Study notes: predicted binding of a two-helix minibinder to an RND transporter

The target is an RND transporter from Pseudomonadota.

Target sequence: MKAINTTLQAAILAAAFLAGAPAMADHDGHGQQAMSVVADTADGEIKKVDKPSGKLTIKHGELKNLGMGAMTMVFRVKDAAMLDKVKAGDKVRFTVENANGAMTVTAIEVAK
Starting binder sequence: SSEDEEDFIELVESLLRFLQRLYQLVRRFRRRPPTPAEIRRLKFQIQQLFQMIYELYEEYREIRRRRN

Co-folded model of the target and the binder:
Amino acid sequence: MKAINTTLQAAILAAAFLAGAPAMADHDGHGQQAMSVVADTADGEIKKVDKPSGKLTIKHGELKNLGMGAMTMVFRVKDAAMLDKVKAGDKVRFTVENANGAMTVTAIEVAK
Amino acid sequence: SSEDEEDFIELVESLLRFLQRLYQLVRRFRRRPPTPAEIRRLKFQIQQLFQMIYELYEEYREIRRRRN
């Protein structure tokens, strides 16, 4: 029996990921869902709206999917129109996407 | 203005708290190696650290631009 088959088959399956073959379903476990903290939602308070720069400073609660505790951070917005919906002092609920550390607000609404 | 300085200081304080948490996490790995999940979390948090530094630098530039 061929002990090389198991190791070789694992290598072939990994290469199939890269080749884009009808792939081993496990490349979805490379974690767009489980690992990818693509989106998270939190409550926060708007500290500053910087319309010229397209940025919001938000004092937010925990972002569990992103592994971040409560803190104050600067976020960029995906759509500049979002900046017109909020002002300093507003309590908000917002959605943020994270791609390799780049944090962008993709949805926001006043919580009251 | 003093409001700009207070906002900037608040961002610095958030960065320092994040660094302290990251340091405590790394210190735990001196006793045992991290699991794969812990490695992924560490990688993500380091990426977040760079983003926080970048935004802090941009805020500094904005404040300086308004003063100069």
């Amino acid at each position: 029996m061929k002990a090389i088959n198991t190791t070789l088959q694992a290598a072939i399956l990994a290469a199939a990921f890269l080749a884009g073959a009808p792939a081993m379903a496990d490349h979805d476990g490379h974690g767009q869902q489980a690992m990818s903290v693509v989106a998270d939602t939190a409550d926060g308070e708007i500290k500053k709206v910087d319309k010229p720069s397209g940025k919001l400073t938000i004092k937010h609660g925990e972002l569990k999917n992103l592994g971040m505790g409560a803190m104050t951070m600067v976020f960029r917005v995906k759509d500049a129109a979002m900046l017109d919906k909020v002002k300093a002092g507003d309590k908000v609920r917002f959605t943020v996407e994270n791609a390799n550390g780049a944090m962008t607000v993709t949805a926001i609404e006043v919580a009251k | 203005s003093s409001e700009d300085e207070e906002d900037f200081i608040e961002l610095v304080e958030s960065l320092l708290r994040f660094l302290q948490r990251l340091y405590q996490l790394v210190r735990r790995f001196r006793r045992r190696p991290p699991t794969p999940a812990e490695i992924r979390r560490l990688k993500f948090q380091i990426q977040q650290l760079f983003q926080m530094i970048y935004e802090l630098y941009e805020e500094y530039r904005e404040i300086r631009r308004r003063r100069n």

The structures and the verdicts on binding in these notes are all computed, not measured, so whether any of these designs really binds is unknown.

1. Problem: The starting design is the first incumbent, the design each new candidate must beat. Glu10, on the binder's helix 1, hydrogen-bonds to the target's Thr72 and packs against it. The candidate carries the mutation E10R. Does E10R make this binder stickier to the target? Solution: No, it is predicted to be less sticky, and the incumbent stays. The model gives no trustworthy placement for the new arginine, so its contacts can't be read. A likely reason is charge: the target's Lys47 and Lys59 lie close by, and an arginine would repel them where a glutamate would not.

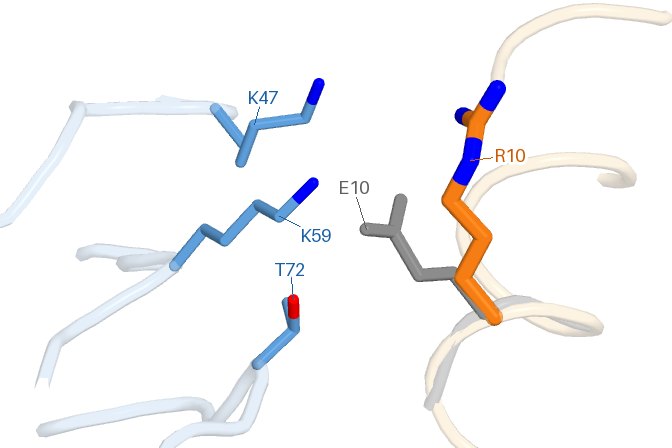
Close-up of E10R, the variant laid onto the earlier design's pose, with the old side chain gray, the new one orange and the target's Lys47, Lys59 and Thr72 blue. The close-ups each come from a single predicted structure, whose polar contacts are dashed; the text goes by what most predictions agree on, which may be fewer bonds.

2. Problem: Near the start of helix 1, the incumbent's Asp7 makes only slight contact with the target's Lys48. I'm planning to introduce D7I. What happens to binding? Solution: Binding increases by a wide margin, according to the prediction, and this candidate becomes the incumbent. The pose shifts, and Ile7 now packs against the target's Lys47. The gain probably comes from the greasy side chain resting on the carbon-rich part of a lysine, though it costs an acid in a lysine-rich area.

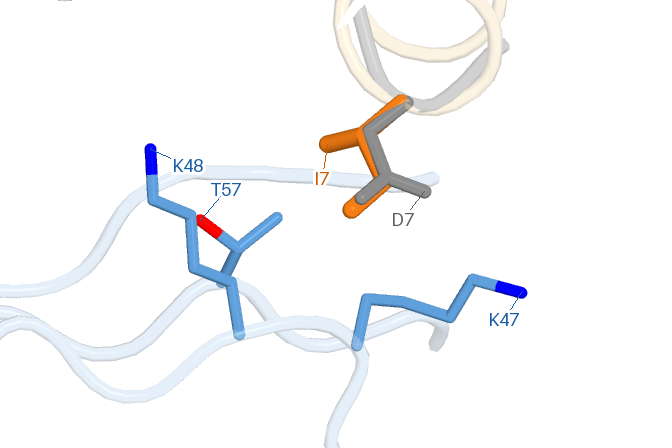
Close-up of D7I, the old binder laid onto the new pose, with the target's Lys47, Lys48 and Thr57.

3. Problem: Four mutations go together into helix 2: Q47G, F50M, E58R and E62K. In the incumbent, Gln47 lightly touches the target's Leu18, Asn100 and Gly101, Phe50 packs on Leu18, Glu58 grazes Lys55, and Glu62 sits near Asp50, a like charge. So if I introduce all four, does binding go down? Solution: Yes, it is predicted to drop, and the incumbent stays. Arg58 and Lys62 both form salt bridges with the target's Asp50, and Arg58 also hydrogen-bonds to Ser53, but each lies close to a target lysine. Gly47 and Met50 hold no steady contact, and the binder's Met52 loses its packing on Met73. Lost packing may outweigh the new charge pairs, but the set can't show which mutation matters.

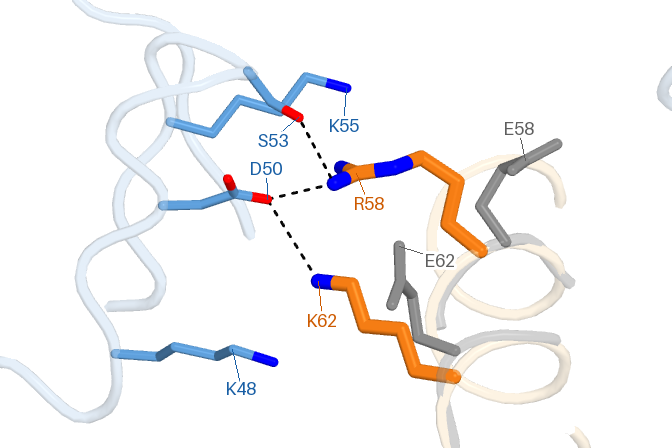
Close-up of E58R and E62K, the old binder laid onto the new pose, with the target's Lys48, Asp50, Ser53 and Lys55.

4. Problem: Midway along helix 2, the incumbent's Met52 packs on the target's Met73. The candidate swaps it for a polar residue of similar length, M52Q. Does M52Q make this binder stickier to the target? Solution: Yes, stickier by prediction, and the candidate becomes the incumbent. Gln52 packs on Met73 and Val74 and also hydrogen-bonds to the backbone of Val74. That bond is the likely advantage, since methionine's side chain is a poor partner for one. The pose shifts too, and the binder's Asp4 gains a salt bridge with the target's Lys48.

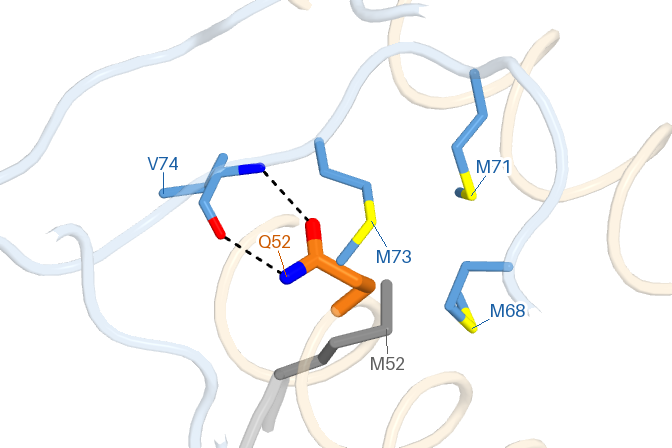
Close-up of M52Q, with the target's Met68, Met71, Met73 and Val74.

5. Problem: On helix 1, the incumbent's Ser14 packs on the target's Thr72 and hydrogen-bonds to its backbone. I'm planning to introduce S14D. What happens to binding? Solution: Binding decreases in the prediction, and the incumbent keeps its serine. Yet Asp14 still hydrogen-bonds to the backbone of Thr72 and packs on Met71, while the binder's Glu10 and Glu59 pick up salt bridges with Lys59 and Lys55. One loss is Phe44's packing on Met68. On balance, the contacts don't explain the drop.

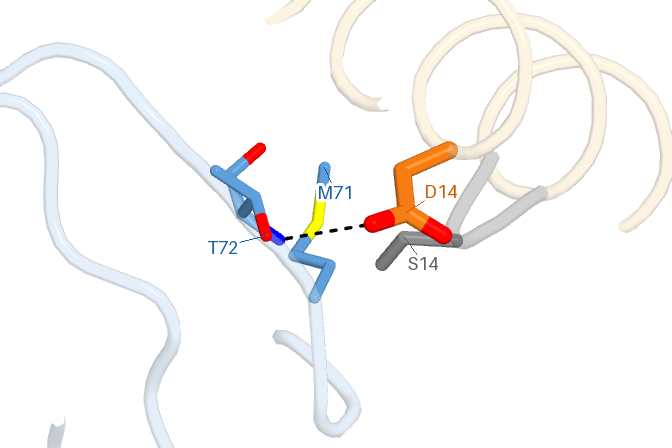
Close-up of S14D, with the target's Met71 and Thr72.

6. Problem: This candidate combines E10Q on helix 1 with K43N, E59Y and R66Q on helix 2. In the incumbent, Glu10 forms a salt bridge with the target's Lys47 and hydrogen-bonds to Thr72; Glu59 forms a salt bridge with Lys48, though Asp50 is near; Lys43 has no steady contact; and Arg66 sits by Lys48, a like charge. So if I introduce these four, does binding go down? Solution: Yes, a drop is predicted, and the incumbent stays. Gln10 only grazes Lys47, Tyr59 packs on Lys48 without a charge pair, and Asn43 and Gln66 hold nothing steadily. Losing two acids that face lysines is the likeliest cause, though the mutations were not separated.

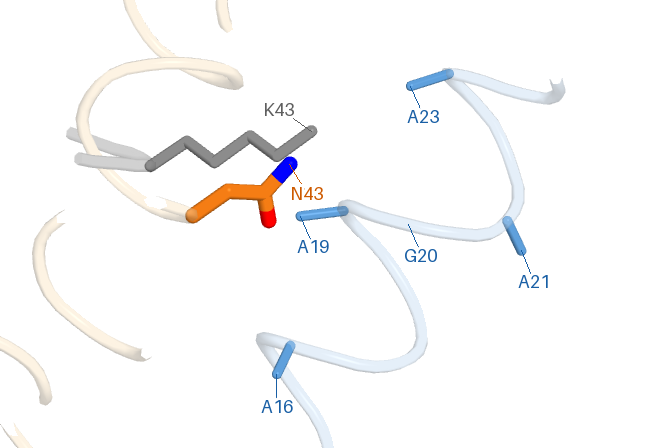
Close-up of K43N, with the target's Ala16, Ala19, Gly20, Ala21 and Ala23.

7. Problem: Four mutations land on well-connected positions: L11I on helix 1, and F44E, Q52M and E55V on helix 2. In the incumbent, Leu11 packs on the target's Thr57, Thr72, Met73 and Val74; Phe44 on Leu66, Met68, Asn98 and Met103; Gln52 hydrogen-bonds to Val74's backbone; and Glu55 forms salt bridges with Lys55 and Arg76. Does the set make this binder stickier to the target? Solution: No, the prediction is less sticky, and the incumbent stays. Ile11 keeps only Thr72, Glu44 has no steady contact, Met52 packs on Met71 and Met73 without the hydrogen bond, and Val55 packs on Met73 and Val74 without salt bridges. The set likely gives up both greasy packing and charge pairing, in shares that can't be told apart.

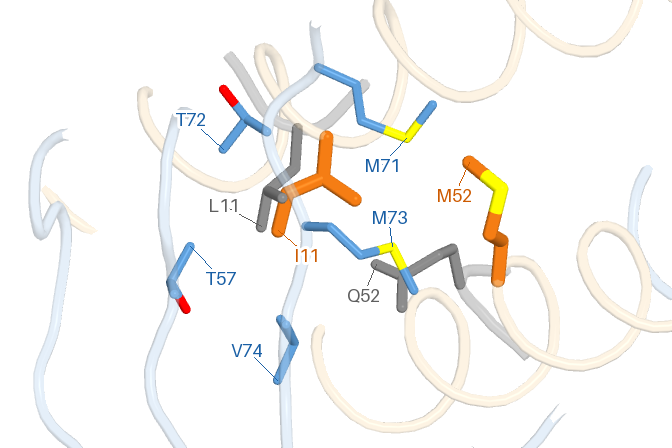
Close-up of L11I and Q52M, with the target's Thr57, Met71, Thr72, Met73 and Val74.

8. Problem: Further along helix 1, the incumbent's Tyr23 has no steady contact with the target. I'm planning to introduce Y23R. What happens to binding? Solution: Binding stays put, as far as the model can tell, and the incumbent remains. Arg23 makes no steady contact either, although the pose shifts. A side chain that doesn't engage the target probably has little to gain or lose.

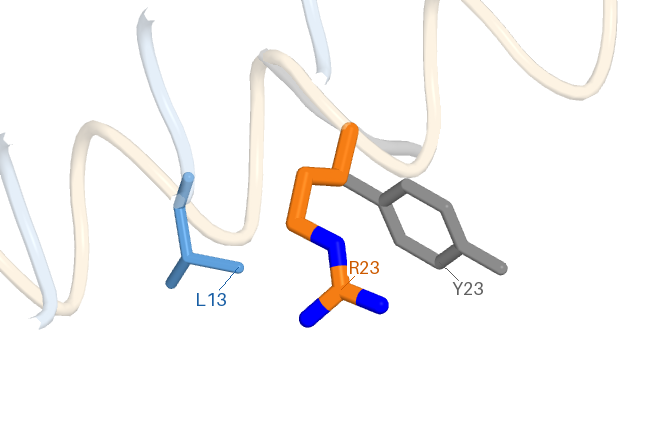
Close-up of Y23R, the old binder laid onto the new pose, with the target's Leu13.

9. Problem: The next candidate carries I39L, K43R, F50L and R66Q, all on helix 2. In the incumbent, Ile39 and Lys43 have no steady contact, Phe50 packs on the target's Ala15, and Arg66 lies near the like-charged Lys48. So if I introduce these four, does binding go down? Solution: No, it is predicted to hold steady, and the incumbent stays. None of the four new residues touches the target steadily. Most of these positions do little at the interface to begin with, which probably explains the flat result, even with Phe50's packing lost.

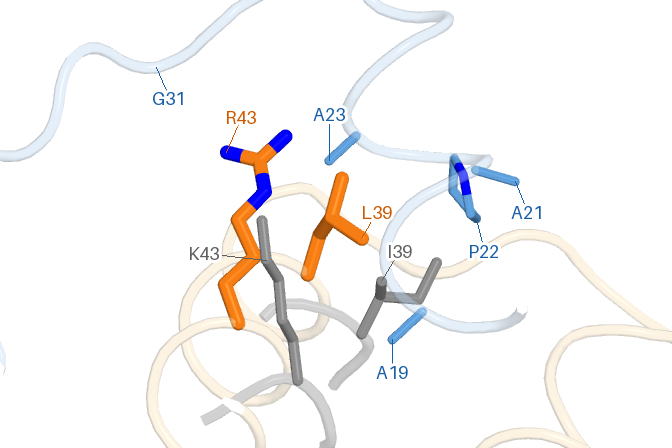
Close-up of K43R and I39L, with the target's Ala19, Ala21, Pro22, Ala23 and Gly31.

10. Problem: Position 7 on helix 1 comes up again. The incumbent's Ile7 packs on the target's Lys48, and the candidate enlarges it with I7W. Does I7W make this binder stickier to the target? Solution: No, less sticky, the model predicts, and Ile7 stays. Trp7 packs on Lys48 and adds Thr57, but Glu10 and Leu11 each lose some packing, on Thr72 and Thr57, and Glu59 loses its salt bridge with Lys48. The bulk of tryptophan may be pushing its neighbours out of good positions.

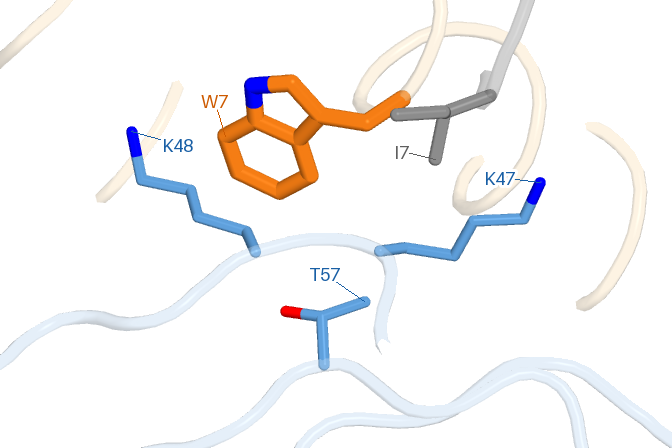
Close-up of I7W, with the target's Lys47, Lys48 and Thr57.

11. Problem: S14D returns, now alongside Q45H, Q48I and Y57R on helix 2. In the incumbent, Ser14 hydrogen-bonds to the backbone of the target's Thr72, Gln45 to that of Gly67 and Gln48 to that of Gly101; Gln48 also packs on Met68 and Met103, and Tyr57 has no steady contact. I'm planning to introduce all four. What happens to binding? Solution: Binding increases in the prediction, and all four mutations carry forward. Asp14 keeps its hydrogen bond and packs on Met71, His45 bonds to the backbone of Leu66, Ile48 packs on Met68, Asn98 and Met103, and Arg57 stays out of contact. A greasy residue between methionines may well help, but no single mutation can take the credit.

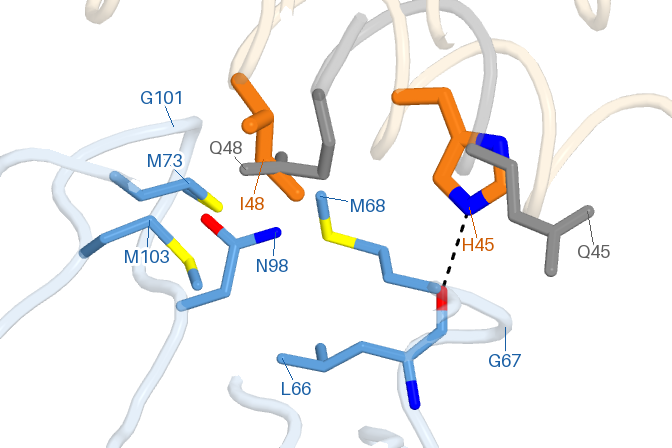
Close-up of Q48I and Q45H, with the target's Leu66, Gly67, Met68, Met73, Asn98, Gly101 and Met103.

12. Problem: On helix 2, the incumbent's Phe44 now packs on the target's Ser36 and Val38. The candidate trades the aromatic ring for a slimmer chain with F44M. So if I introduce F44M, does binding go down? Solution: No, it is predicted to go up, and the candidate becomes the incumbent. Met44 packs on Val38 and Leu66, and the binder's Ile48 adds packing on Gly101. A flexible, greasy side chain probably suits this greasy patch better than a rigid ring.

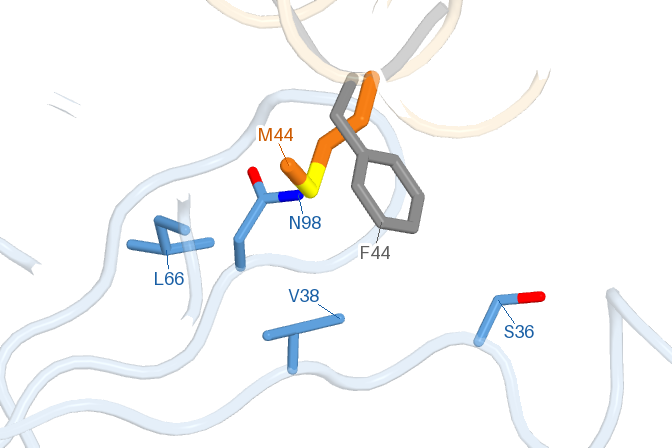
Close-up of F44M, with the target's Ser36, Val38, Leu66 and Asn98.

13. Problem: Leu11, on helix 1, packs on four target residues in the incumbent: Thr57, Thr72, Met73 and Val74. The candidate shortens it with L11V. Does L11V make this binder stickier to the target? Solution: No, about equally sticky by prediction, so the incumbent stays. Val11 reaches only Thr72, and Glu10 loses its salt bridge with Lys59. In the shifted pose, though, Ile7 packs on Thr57 and Gln52 on Val74, which may make up for the loss.

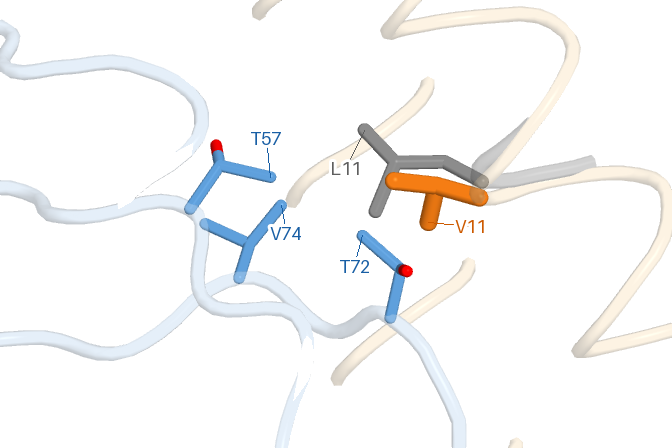
Close-up of L11V, the old binder laid onto the new pose, with the target's Thr57, Thr72 and Val74.

14. Problem: This candidate joins D4N, L16E and L19K on helix 1 with R41K on helix 2. In the incumbent, Asp4 forms a salt bridge with the target's Lys48, Leu16 has no steady contact, Leu19 grazes Ala11, and Arg41 hydrogen-bonds to the backbone of Asn65. I'm planning to introduce all four. What happens to binding? Solution: Binding stays put in the prediction, and the incumbent remains. Asn4 and Lys41 keep only faint contacts, with Lys48 and Gly67; Glu16 has none, and Lys19 packs on the target's Leu13. The contacts don't show why losing a salt bridge and a hydrogen bond costs so little.

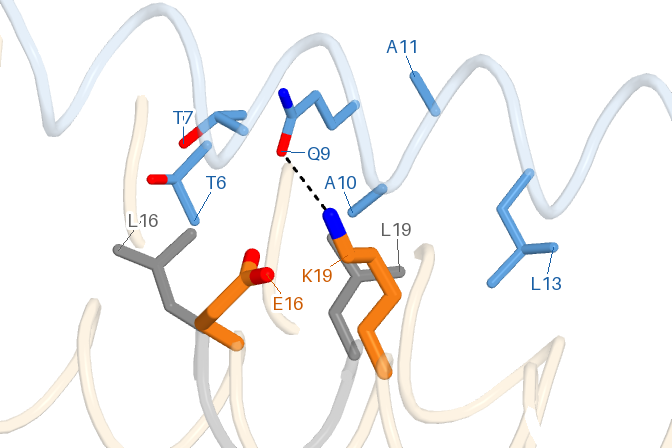
Close-up of L19K and L16E, with the target's Thr6, Thr7, Gln9, Ala10, Ala11 and Leu13.

15. Problem: On helix 2, the incumbent's Gln51 packs on the target's Gly101. The candidate makes it greasy with Q51V. So if I introduce Q51V, does binding go down? Solution: No, it is expected to hold steady, and the incumbent keeps Gln51. Val51 packs on Gly101 and adds Ala102. Both partners are tiny, so there is probably little surface to win.

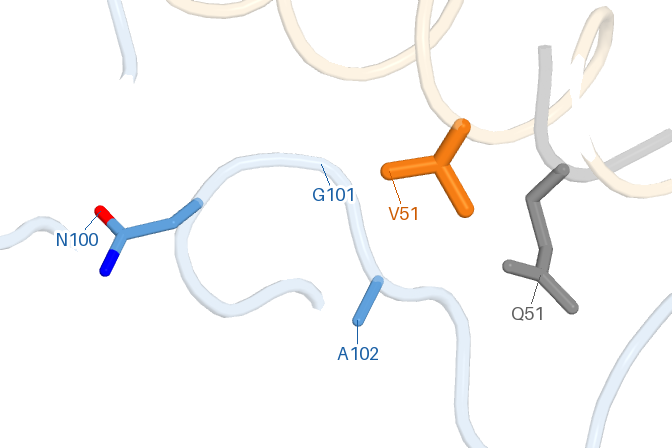
Close-up of Q51V, with the target's Asn100, Gly101 and Ala102.

16. Problem: Late in helix 1, the incumbent's Val26 has no steady contact with the target, and the candidate trims it with V26A. Does V26A make this binder stickier to the target? Solution: No, about equally sticky in the model, so the incumbent stands. Ala26 only brushes Ala15 and Leu18, and such a small side chain likely has little to offer there.

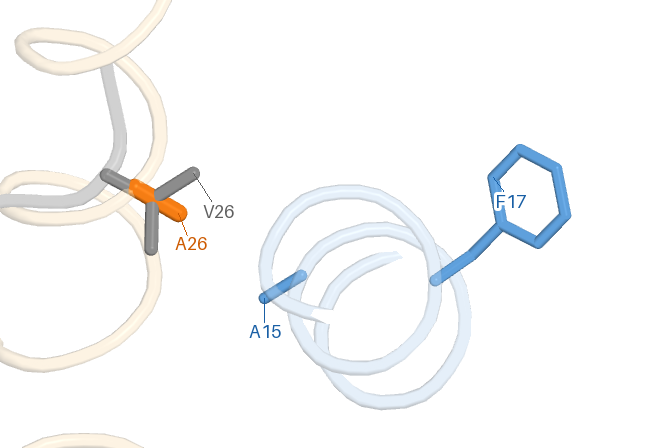
Close-up of V26A, with the target's Ala15 and Phe17.

The overall best is therefore the F44M candidate, which carries D7I, S14D, F44M, Q45H, Q48I, M52Q and Y57R and is predicted to bind far better than the starting design.

Final binder sequence: SSEDEEIFIELVEDLLRFLQRLYQLVRRFRRRPPTPAEIRRLKMHIQILFQQIYELREEYREIRRRRN

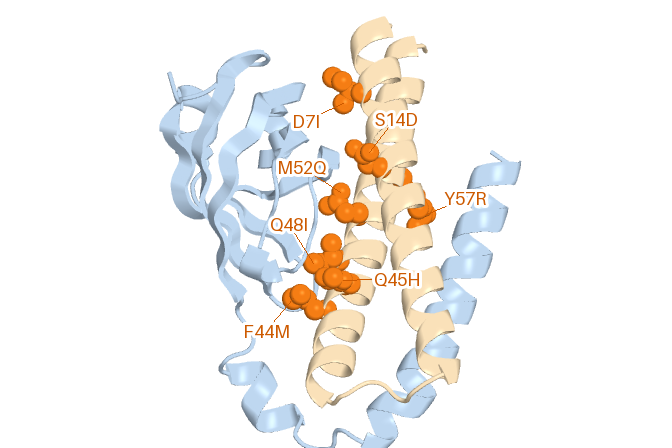
The whole final complex, with the target pale blue, the binder pale orange, and the side chains that differ from the start as orange spheres.

What this target wants from a binder, as far as the predictions go, is greasy contact in the middle and negative charge facing its lysines. On helix 1, they favor an acid at position 10, near Lys47, Lys59 and Thr72: arginine lowers predicted binding there, and glutamine appears in a set that does the same. Position 7 favors a mid-sized greasy residue, with isoleucine ahead of both aspartate and tryptophan. Position 11 packs on several residues, yet valine serves about as well as leucine.

On helix 2, position 52 favors glutamine, which can both pack and hydrogen-bond to Val74's backbone. Position 44 favors methionine over phenylalanine, and glutamate there loses all steady contact. Isoleucine at 48 looks well suited to Met68 and Met103, but it was only tried within a set. Glu55 and Glu59 pair with Lys48, Lys55 and Arg76 and seem worth keeping, though their replacements were also tried only in company.

Position 14 calls for caution: aspartate lowers predicted binding alone, yet belongs to a set that raises it later, so its value may depend on its surroundings. The predictions advise against placing positive charge beside the target's lysines, oversized rings at position 7, and giving up several packing contacts at once. Positions 23 and 26, which hardly meet the target, appear free to vary.